The target was ribosome-binding factor A from Sandaracinus amylolyticus.

Target sequence: MRPNETDEVPAAAAFHPDARTKQRCAEYEVALAEALRLEMERDACLDEALLLEVAPHPDVTSVLVVVVAPASRHVLLRDALERARERMQQVIAARVAGAPPELTFAVMPPADVSS

Starting nanobody, numbered sequentially along the chain: EVQLVESGGGLVQPGGSLRLSCTASGMISGPQPMGWYRQAPGNQRELAATILVTGRTKYADSVKGRFTISRDKNTVYLQMNSLKPEDTAVYYCHLLAILSRYADYNYWGQGTQVTVSS

This is the structural model for those sequences.
């Protein structure tokens, strides 16, 4: 078999989740915002983190959780989120029916202070 | 390895328009946030606009209503209208790559200069 020739499948532009998926991710987003607030009480490393998006990755059983934080805190924030993973999943389980999704965290630099 | 190729910067008068484009090449799996950050002399790099995994867009307050981000496959565009001298900056294409369940990386283009001056 030849190596994979899929150097052009950046499905980002074509990604259009259906209404049920959007609704589920919105429910996850609400639960995760609460989970993050609770985790901030445990870990000062999370003080500046802001939840930006919860998206299917690739579907509602495994979601991408995008967080905004200063670039200087990227490693510390990722480590703090990983330590909180299971507790955050438990918050989802308490609020959203069904098994909580797998969580994949990603961190990007912040917007202007005025927002 | 991901590479971001930017184009479209330049010199314009206040009130003018420019359109930036950025094409991502290399190994890209699935939809990932892409957008534009900008850095004026003496300032830190700040987000100007981003288009998220689901297609939602986010903008800095200073550019809302004047800038529009859009995406076609692996190319993102930033339409910049009603440009002001305060928009003068180097604009960097940005991609948040999801490398694995436990690893992510922020990729940057080389930057393109936008200068708004009479």

All structures and binding effects described here were predicted by computation, and none was measured experimentally.

## Trial 1: positions 26 and 96

The binder received G to N at position 26 (CDR1) and L to R at position 96 (CDR3). G26 had no stable contact, whereas L96 lay against target A106, V107 and M108. Under these swaps, predicted affinity fell sharply. The binder shifted, and neither new residue held onto the target. A charged arginine probably suited that nonpolar patch poorly.

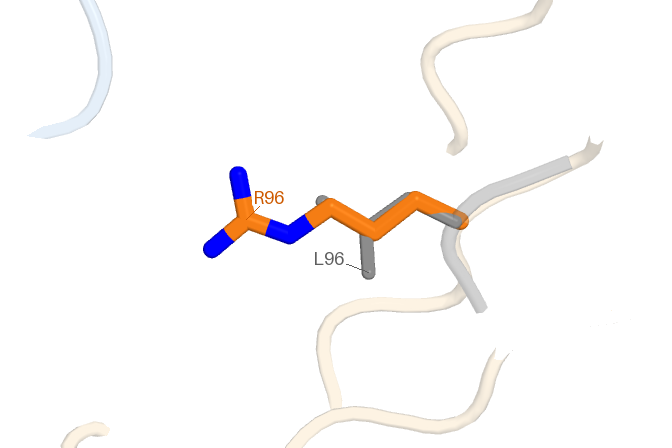
L to R at position 96, with the old binder laid onto the new pose and no target residue near enough to draw; close-ups show old side chains in gray, new ones in orange and target residues in blue. Here and below, any dashes link polar atoms that lie close in one sampled model; the text counts only contacts that most of the models share.

## Trial 2: positions 50 and 52

The starting design remained the template, the best design so far. Its CDR2 took T to Y at position 50 and L to Y at position 52, which had touched target M108 and target L52 and E53, respectively. With both in place, modelled binding was weaker. The tyrosines kept those partners, but the binder moved, suggesting that the rings needed more room.

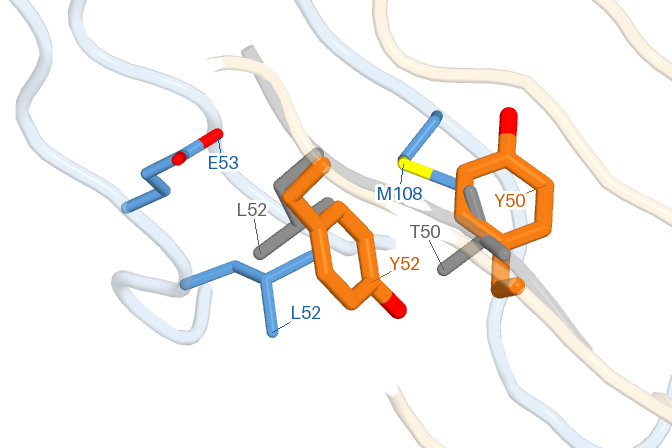
The tyrosine swaps at positions 50 and 52, with target L52, E53 and M108.

## Trial 3: positions 56, 101 and 103

The swaps were R to Q at position 56 (CDR2) and, in CDR3, R to F at position 101 and A to P at position 103. R56 and R101 formed salt bridges with target E29 and E102, respectively, while A103 grazed target R78. The variant was expected to bind worse. The pose changed, and P103 gained a backbone hydrogen bond to target R78, which apparently could not offset losing both salt bridges.

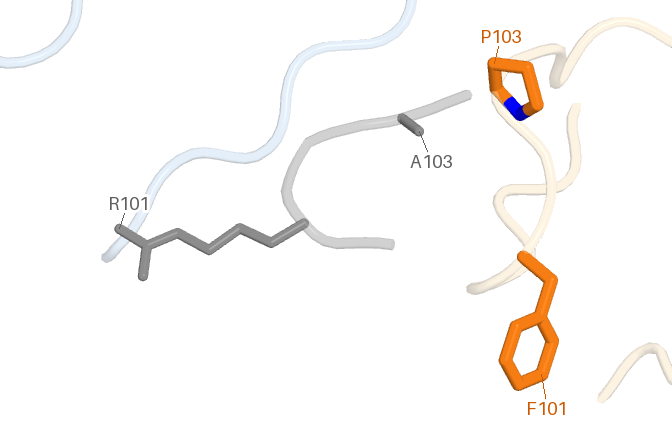
R to F at position 101 and A to P at position 103, with the old binder laid onto the new pose and no target residue within drawing range.

## Trial 4: positions 54 and 101

T to H at position 54 (CDR2) accompanied R to Y at position 101. T54 hydrogen-bonded to target E53 through backbone and side chain and touched target A55; R101 paired with target E102. Computed affinity dropped steeply. In a displaced pose, H54 rested only on target P17 and Y101 found no lasting partner. Losing polar anchors in two loops was a plausible cause.

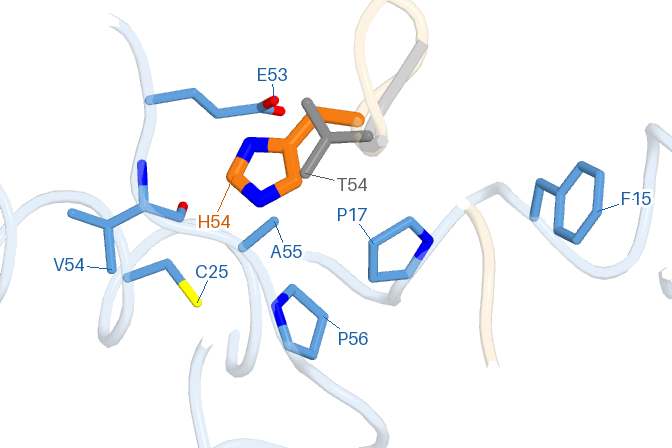
T to H at position 54, with target F15, P17, E53 and A55.

## Trial 5: positions 52 and 104

This trial combined L to E at position 52 with D to K at position 104 (CDR3). Binder L52 rested on target L52 and E53, while D104 made a salt bridge to target R78 and a hydrogen bond to the target's V107 backbone. Predicted binding was far weaker than the template's, with no reliable pose. Repulsion may explain this, since each new charge matched that of a former target partner, E53 or R78.

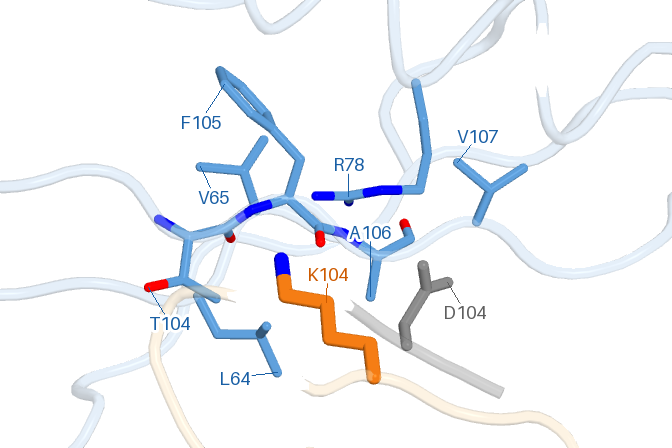
D to K at position 104, laid onto the earlier pose, with target R78, A106 and V107.

## Trial 6: positions 30, 50 and 96

The binder was given G to Y at position 30 (CDR1), T to E at position 50 and L to T at position 96. G30 had no regular partner, but T50 and L96 both touched target M108. It was predicted to bind much worse and could not be placed with confidence. A new charge and a shorter side chain may have spoiled the packing around that methionine.

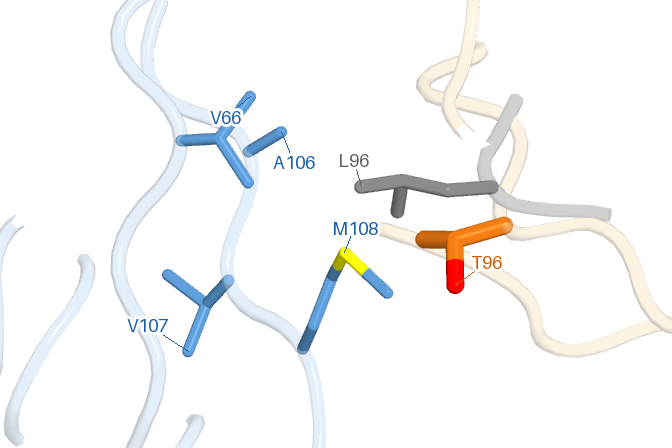
L to T at position 96, with target V66, A106, V107 and M108.

## Trial 7: positions 26, 28 and 52

Aromatic residues entered through G to Y at position 26, I to Y at position 28 (CDR1) and L to W at position 52. G26 made no persistent contact, I28 brushed target P10, and binder L52 lay on target L52 and E53. Modelled affinity declined greatly, and no dependable pose emerged. Tryptophan may have been too bulky against the target strand, although the CDR1 swaps could also have contributed.

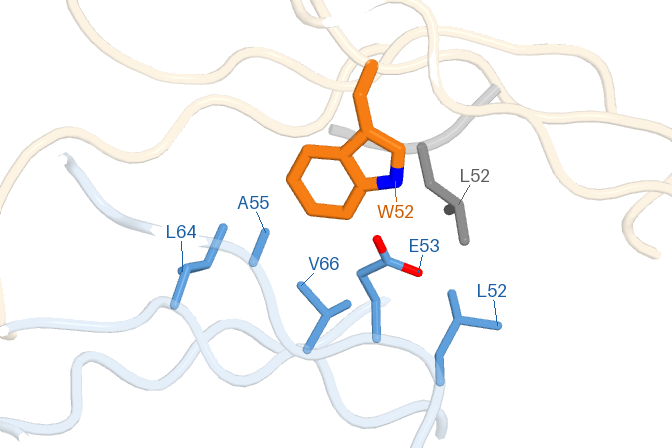
L to W at position 52, with target L52, E53, L64 and V66.

## Trial 8: positions 96, 100 and 101

CDR3 received L to Y at position 96, S to T at position 100 and R to N at position 101. The old residues had, respectively, covered target A106 to M108, grazed target T104 and paired with target E102. Computed binding was much weaker, and the placement was uncertain. Crowding at 96 and the missing charge at 101 were both possible reasons.

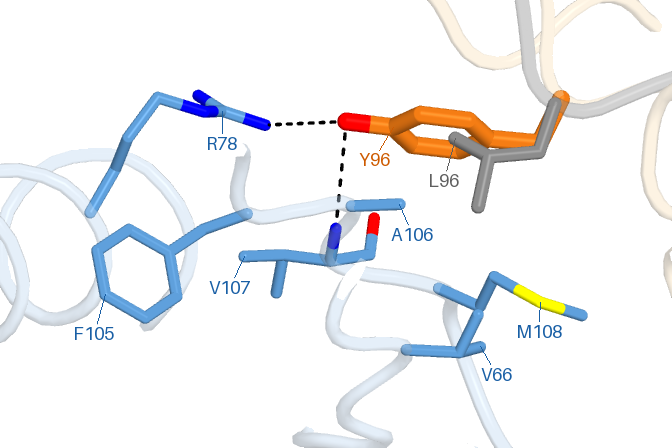
L to Y at position 96, with target V66, A106, V107 and M108.

## Trial 9: positions 30 and 100

G to N at position 30 was paired with S to G at position 100. G30 had no consistent contact, and S100 only skimmed target T104. The variant was expected to bind about as well as the template, which was retained. N30 stayed unengaged and G100 still skimmed target T104, so both positions seemed peripheral.

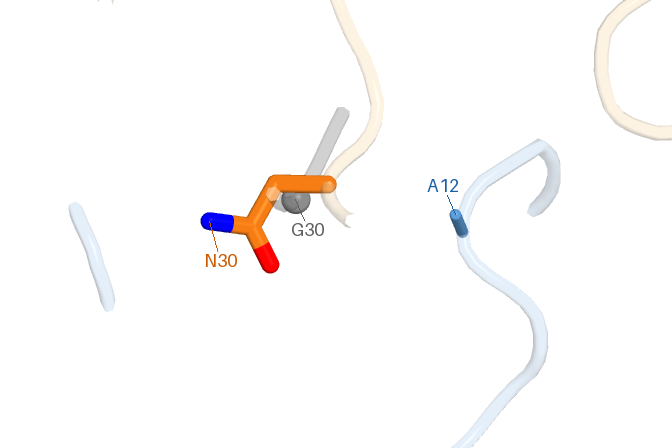
G to N at position 30, with target A12.

## Trial 10: positions 28, 30 and 52

The swaps were I to M at position 28, G to A at position 30 and L to Y at position 52. Of the old residues, only binder L52 was well engaged, against target L52 and E53. Predicted affinity moved far downward. Y52 additionally reached target M108, but the binder shifted, and its H94 lost that methionine while its Y37 stopped packing against target P109. The larger ring may have gained contact at its neighbours' expense.

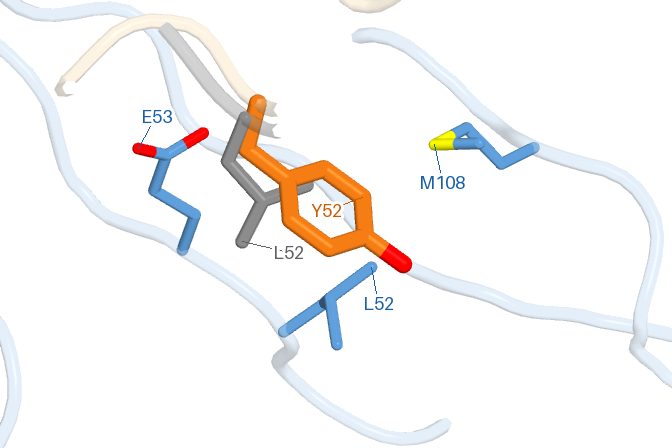
L to Y at position 52, with target L52, E53 and M108.

## Trial 11: positions 54 and 96

T to L at position 54 came with L to Q at position 96. T54 had bonded to target E53 and touched target A55, and L96 had covered target A106 to M108. With these swaps, modelled binding was stronger, and the variant became the template.

L54 gave up the side-chain hydrogen bond to target E53 but kept the backbone one, and it extended its packing to target F15, P17 and P56. Q96 still touched target A106 and M108 and hydrogen-bonded to the V107 backbone. Leucine plausibly filled a nonpolar hollow beyond threonine's reach, though neither swap was tested alone.

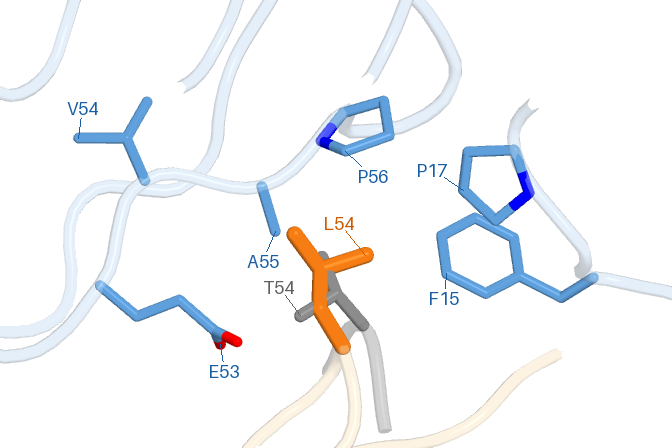
T to L at position 54, with target F15, P17, E53, A55 and P56.

## Trial 12: positions 52, 54 and 59

The new template's CDR2 took L to I at position 52, L to K at position 54 and Y to E at position 59. The leucines lay along the target's L52 to P56 strand, and Y59 lightly touched target V113 and S114. The variant was predicted to bind far worse, without a trustworthy pose. Lysine's charge probably suited the hollow poorly, and isoleucine's different branching may have mattered too.

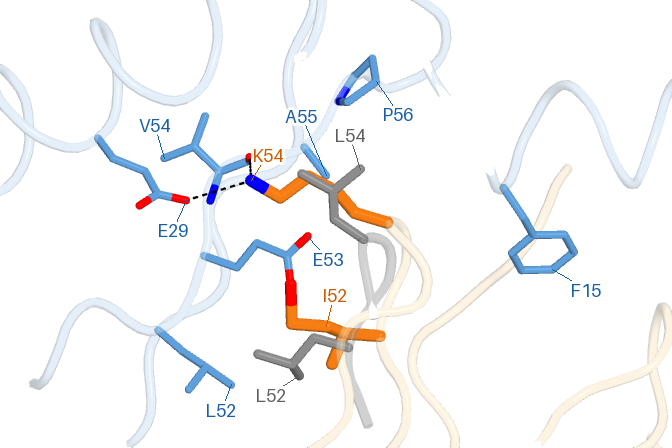
L to I at position 52 and L to K at position 54, with target F15, L52, E53 and P56.

## Trial 13: positions 98, 102 and 106

CDR3 was altered by I to R at position 98, Y to M at position 102 and N to V at position 106. I98 nestled against target H57, L64 and A106, Y102 against target E82, and N106 against target P109. Computed affinity plunged, and the binder's position became unclear. Arginine on I98's largely nonpolar site was a likely, though unisolated, cause.

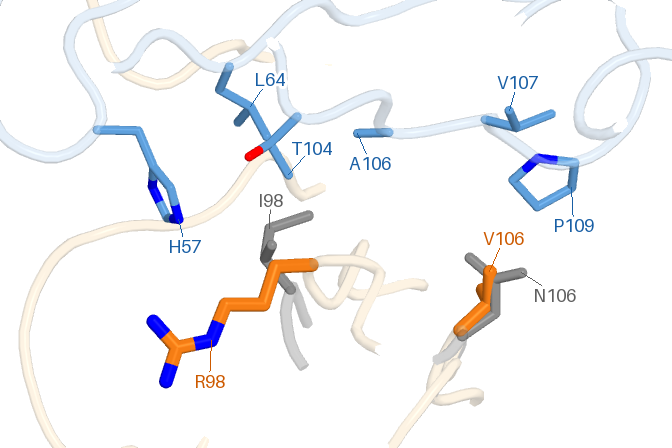
I to R at position 98 and N to V at position 106, laid onto the earlier pose, with target H57, L64, A106 and P109.

## Trial 14: positions 29, 31 and 101

In CDR1, S to Y at position 29 and P to I at position 31 joined R to Y at position 101. S29 had no steady partner, P31 touched target F15, and R101 paired with target E102 beside the like-charged target R85. Predicted binding was far weaker, with no credible pose. Losing proline's rigidity or the salt bridge may have outweighed any relief from repulsion.

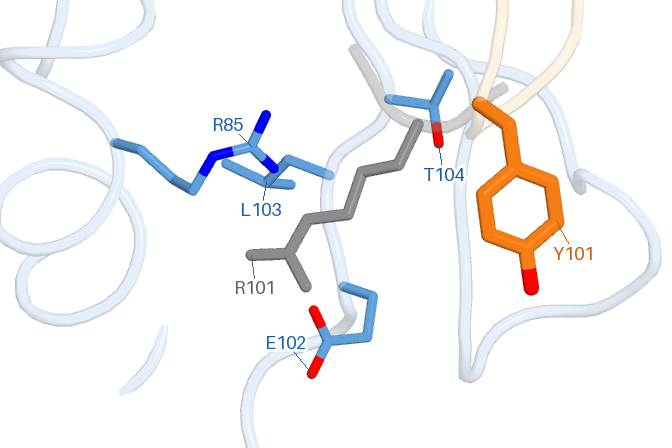
R to Y at position 101, laid onto the earlier pose, with target R85, E102 and T104.

## Trial 15: positions 54 and 106

The binder received L to M at position 54 and N to D at position 106. L54 occupied the hollow by target F15, P17 and P56, and N106 touched target P109. It was expected to bind much as before, and the template stood. M54 kept all of leucine's contacts except target F15, and D106 still met target P109. Another flexible hydrophobic side chain evidently could serve at 54.

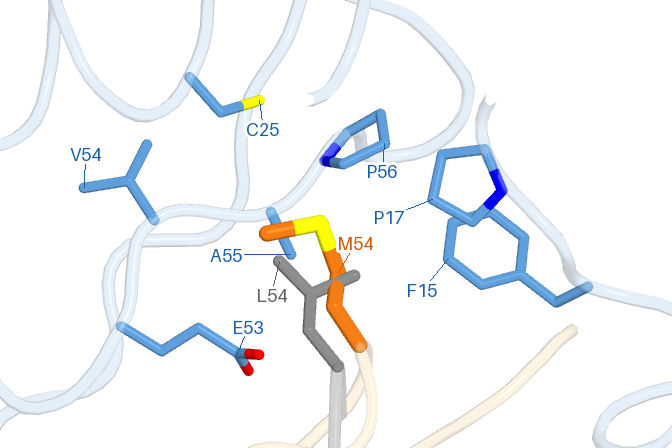
L to M at position 54, with target F15, P17, E53 and P56.

## Trial 16: positions 58, 96 and 103

This trial made K to Y at position 58 (CDR2), Q to L at position 96 and A to Y at position 103. K58 lay against target L52 and V113, Q96 touched target A106 and M108 and bonded to the V107 backbone, and A103 grazed target R78. Modelled affinity rose, and all three swaps were carried forward.

Y58 retained lysine's packing partners and added a hydrogen bond to the target's L52 backbone. The restored L96 kept the packing without glutamine's bond, and Y103 only grazed target R78. Binder P33 and L52 also reached target M108. Y58 offered the clearest explanation, since tyrosine can both cover nonpolar surface and donate a hydrogen bond, but its share was not isolated.

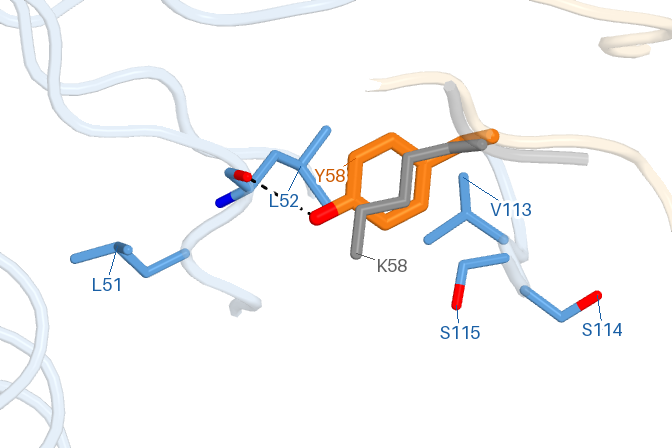
K to Y at position 58, with target L51, L52 and V113.

## Trial 17: positions 101, 102 and 104

The updated template took R to P at position 101, Y to D at position 102 and D to S at position 104. R101 and D104 formed salt bridges with target E102 and R78, respectively, while Y102 touched target E82 and bonded through the backbone to R78. Computed binding was weaker. P101 and D102 scarcely reached the target, and S104 made only a hydrogen bond to target R78, probably a poor substitute for the charge pairs.

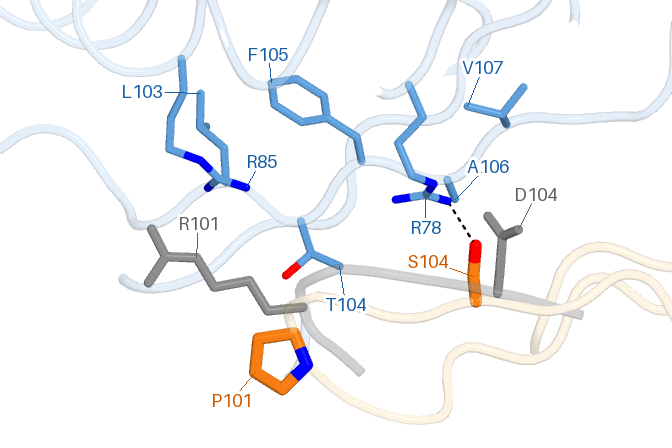
R to P at position 101 and D to S at position 104, with target R78, R85, T104 and V107.

## Trial 18: positions 52, 98 and 101

The swaps were L to Y at position 52, I to L at position 98 and R to Y at position 101. Binder L52 now touched target L52, E53, V66 and M108; I98 met target H57, L64 and A106; and R101 paired with target E102. The variant was predicted to bind much worse and had no convincing pose. Both tyrosines had appeared in earlier setbacks, so little could be inferred about the conservative swap at 98.

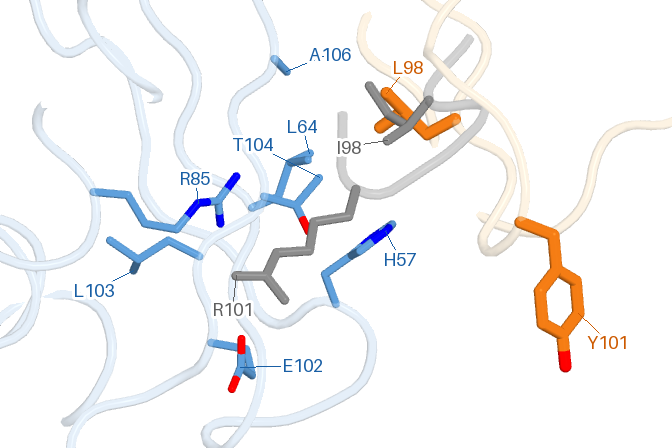
I to L at position 98 and R to Y at position 101, laid onto the earlier pose, with target H57, L64, R85 and E102.

## Trial 19: positions 31 and 33

CDR1 received P to F at position 31 and P to H at position 33, whose prolines had touched target F15 and M108, respectively. Predicted affinity fell markedly. F31 spread across target F15, A55, H57 and L64, and H33 met target V66, but the binder moved and its L52 and V53 lost contacts. The prolines may have held the loop in a shape that let CDR2 seat properly.

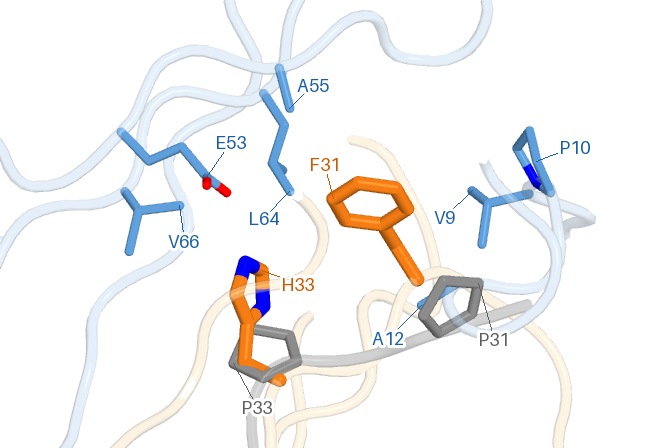
P to F at position 31 and P to H at position 33, with target A55, L64 and V66.

## What the target asked of a binder

The best design came from trial 16. It differed from the start by T to L at position 54, K to Y at position 58 and A to Y at position 103, and it was predicted to bind far better, with a confidently modelled interface.

Final sequence: EVQLVESGGGLVQPGGSLRLSCTASGMISGPQPMGWYRQAPGNQRELAATILVLGRTYYADSVKGRFTISRDKNTVYLQMNSLKPEDTAVYYCHLLAILSRYYDYNYWGQGTQVTVSS

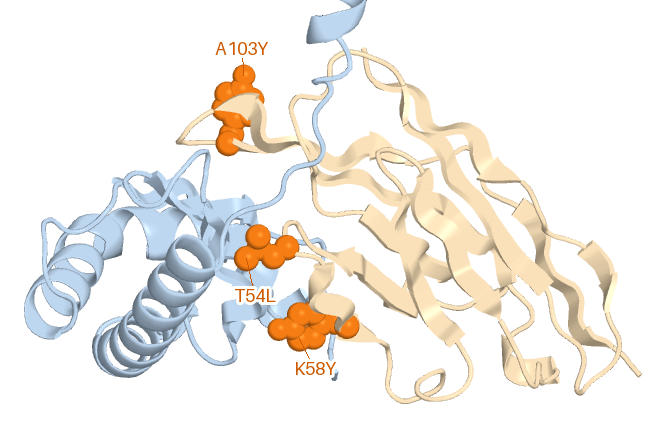
The final complex, with the target pale blue, the binder pale orange and side chains differing from the start as orange spheres.

The predictions favored a CDR2 that followed the target's L52 to P56 strand, with leucine at 52, backbone hydrogen bonds from 53 and 54 to target E53, leucine or methionine at 54, and tyrosine at 58. Binder P33, T50, L52, H94 and L96 surrounded target M108, with glutamine also tolerated at 96. Binder I98 covered target L64 and A106, while framework Y37 and W108 met target P109. Salt bridges completed the interface, joining binder R56, R101 and D104 to target E29, E102 and R78, respectively.

Because swaps always came in groups, the warnings were inferences. The predictions disfavored aromatic residues at 50, 52 and 96, new charges at 50, 52, 54, 96 and 98, removal of the salt bridges, and replacement of the prolines at 31 and 33.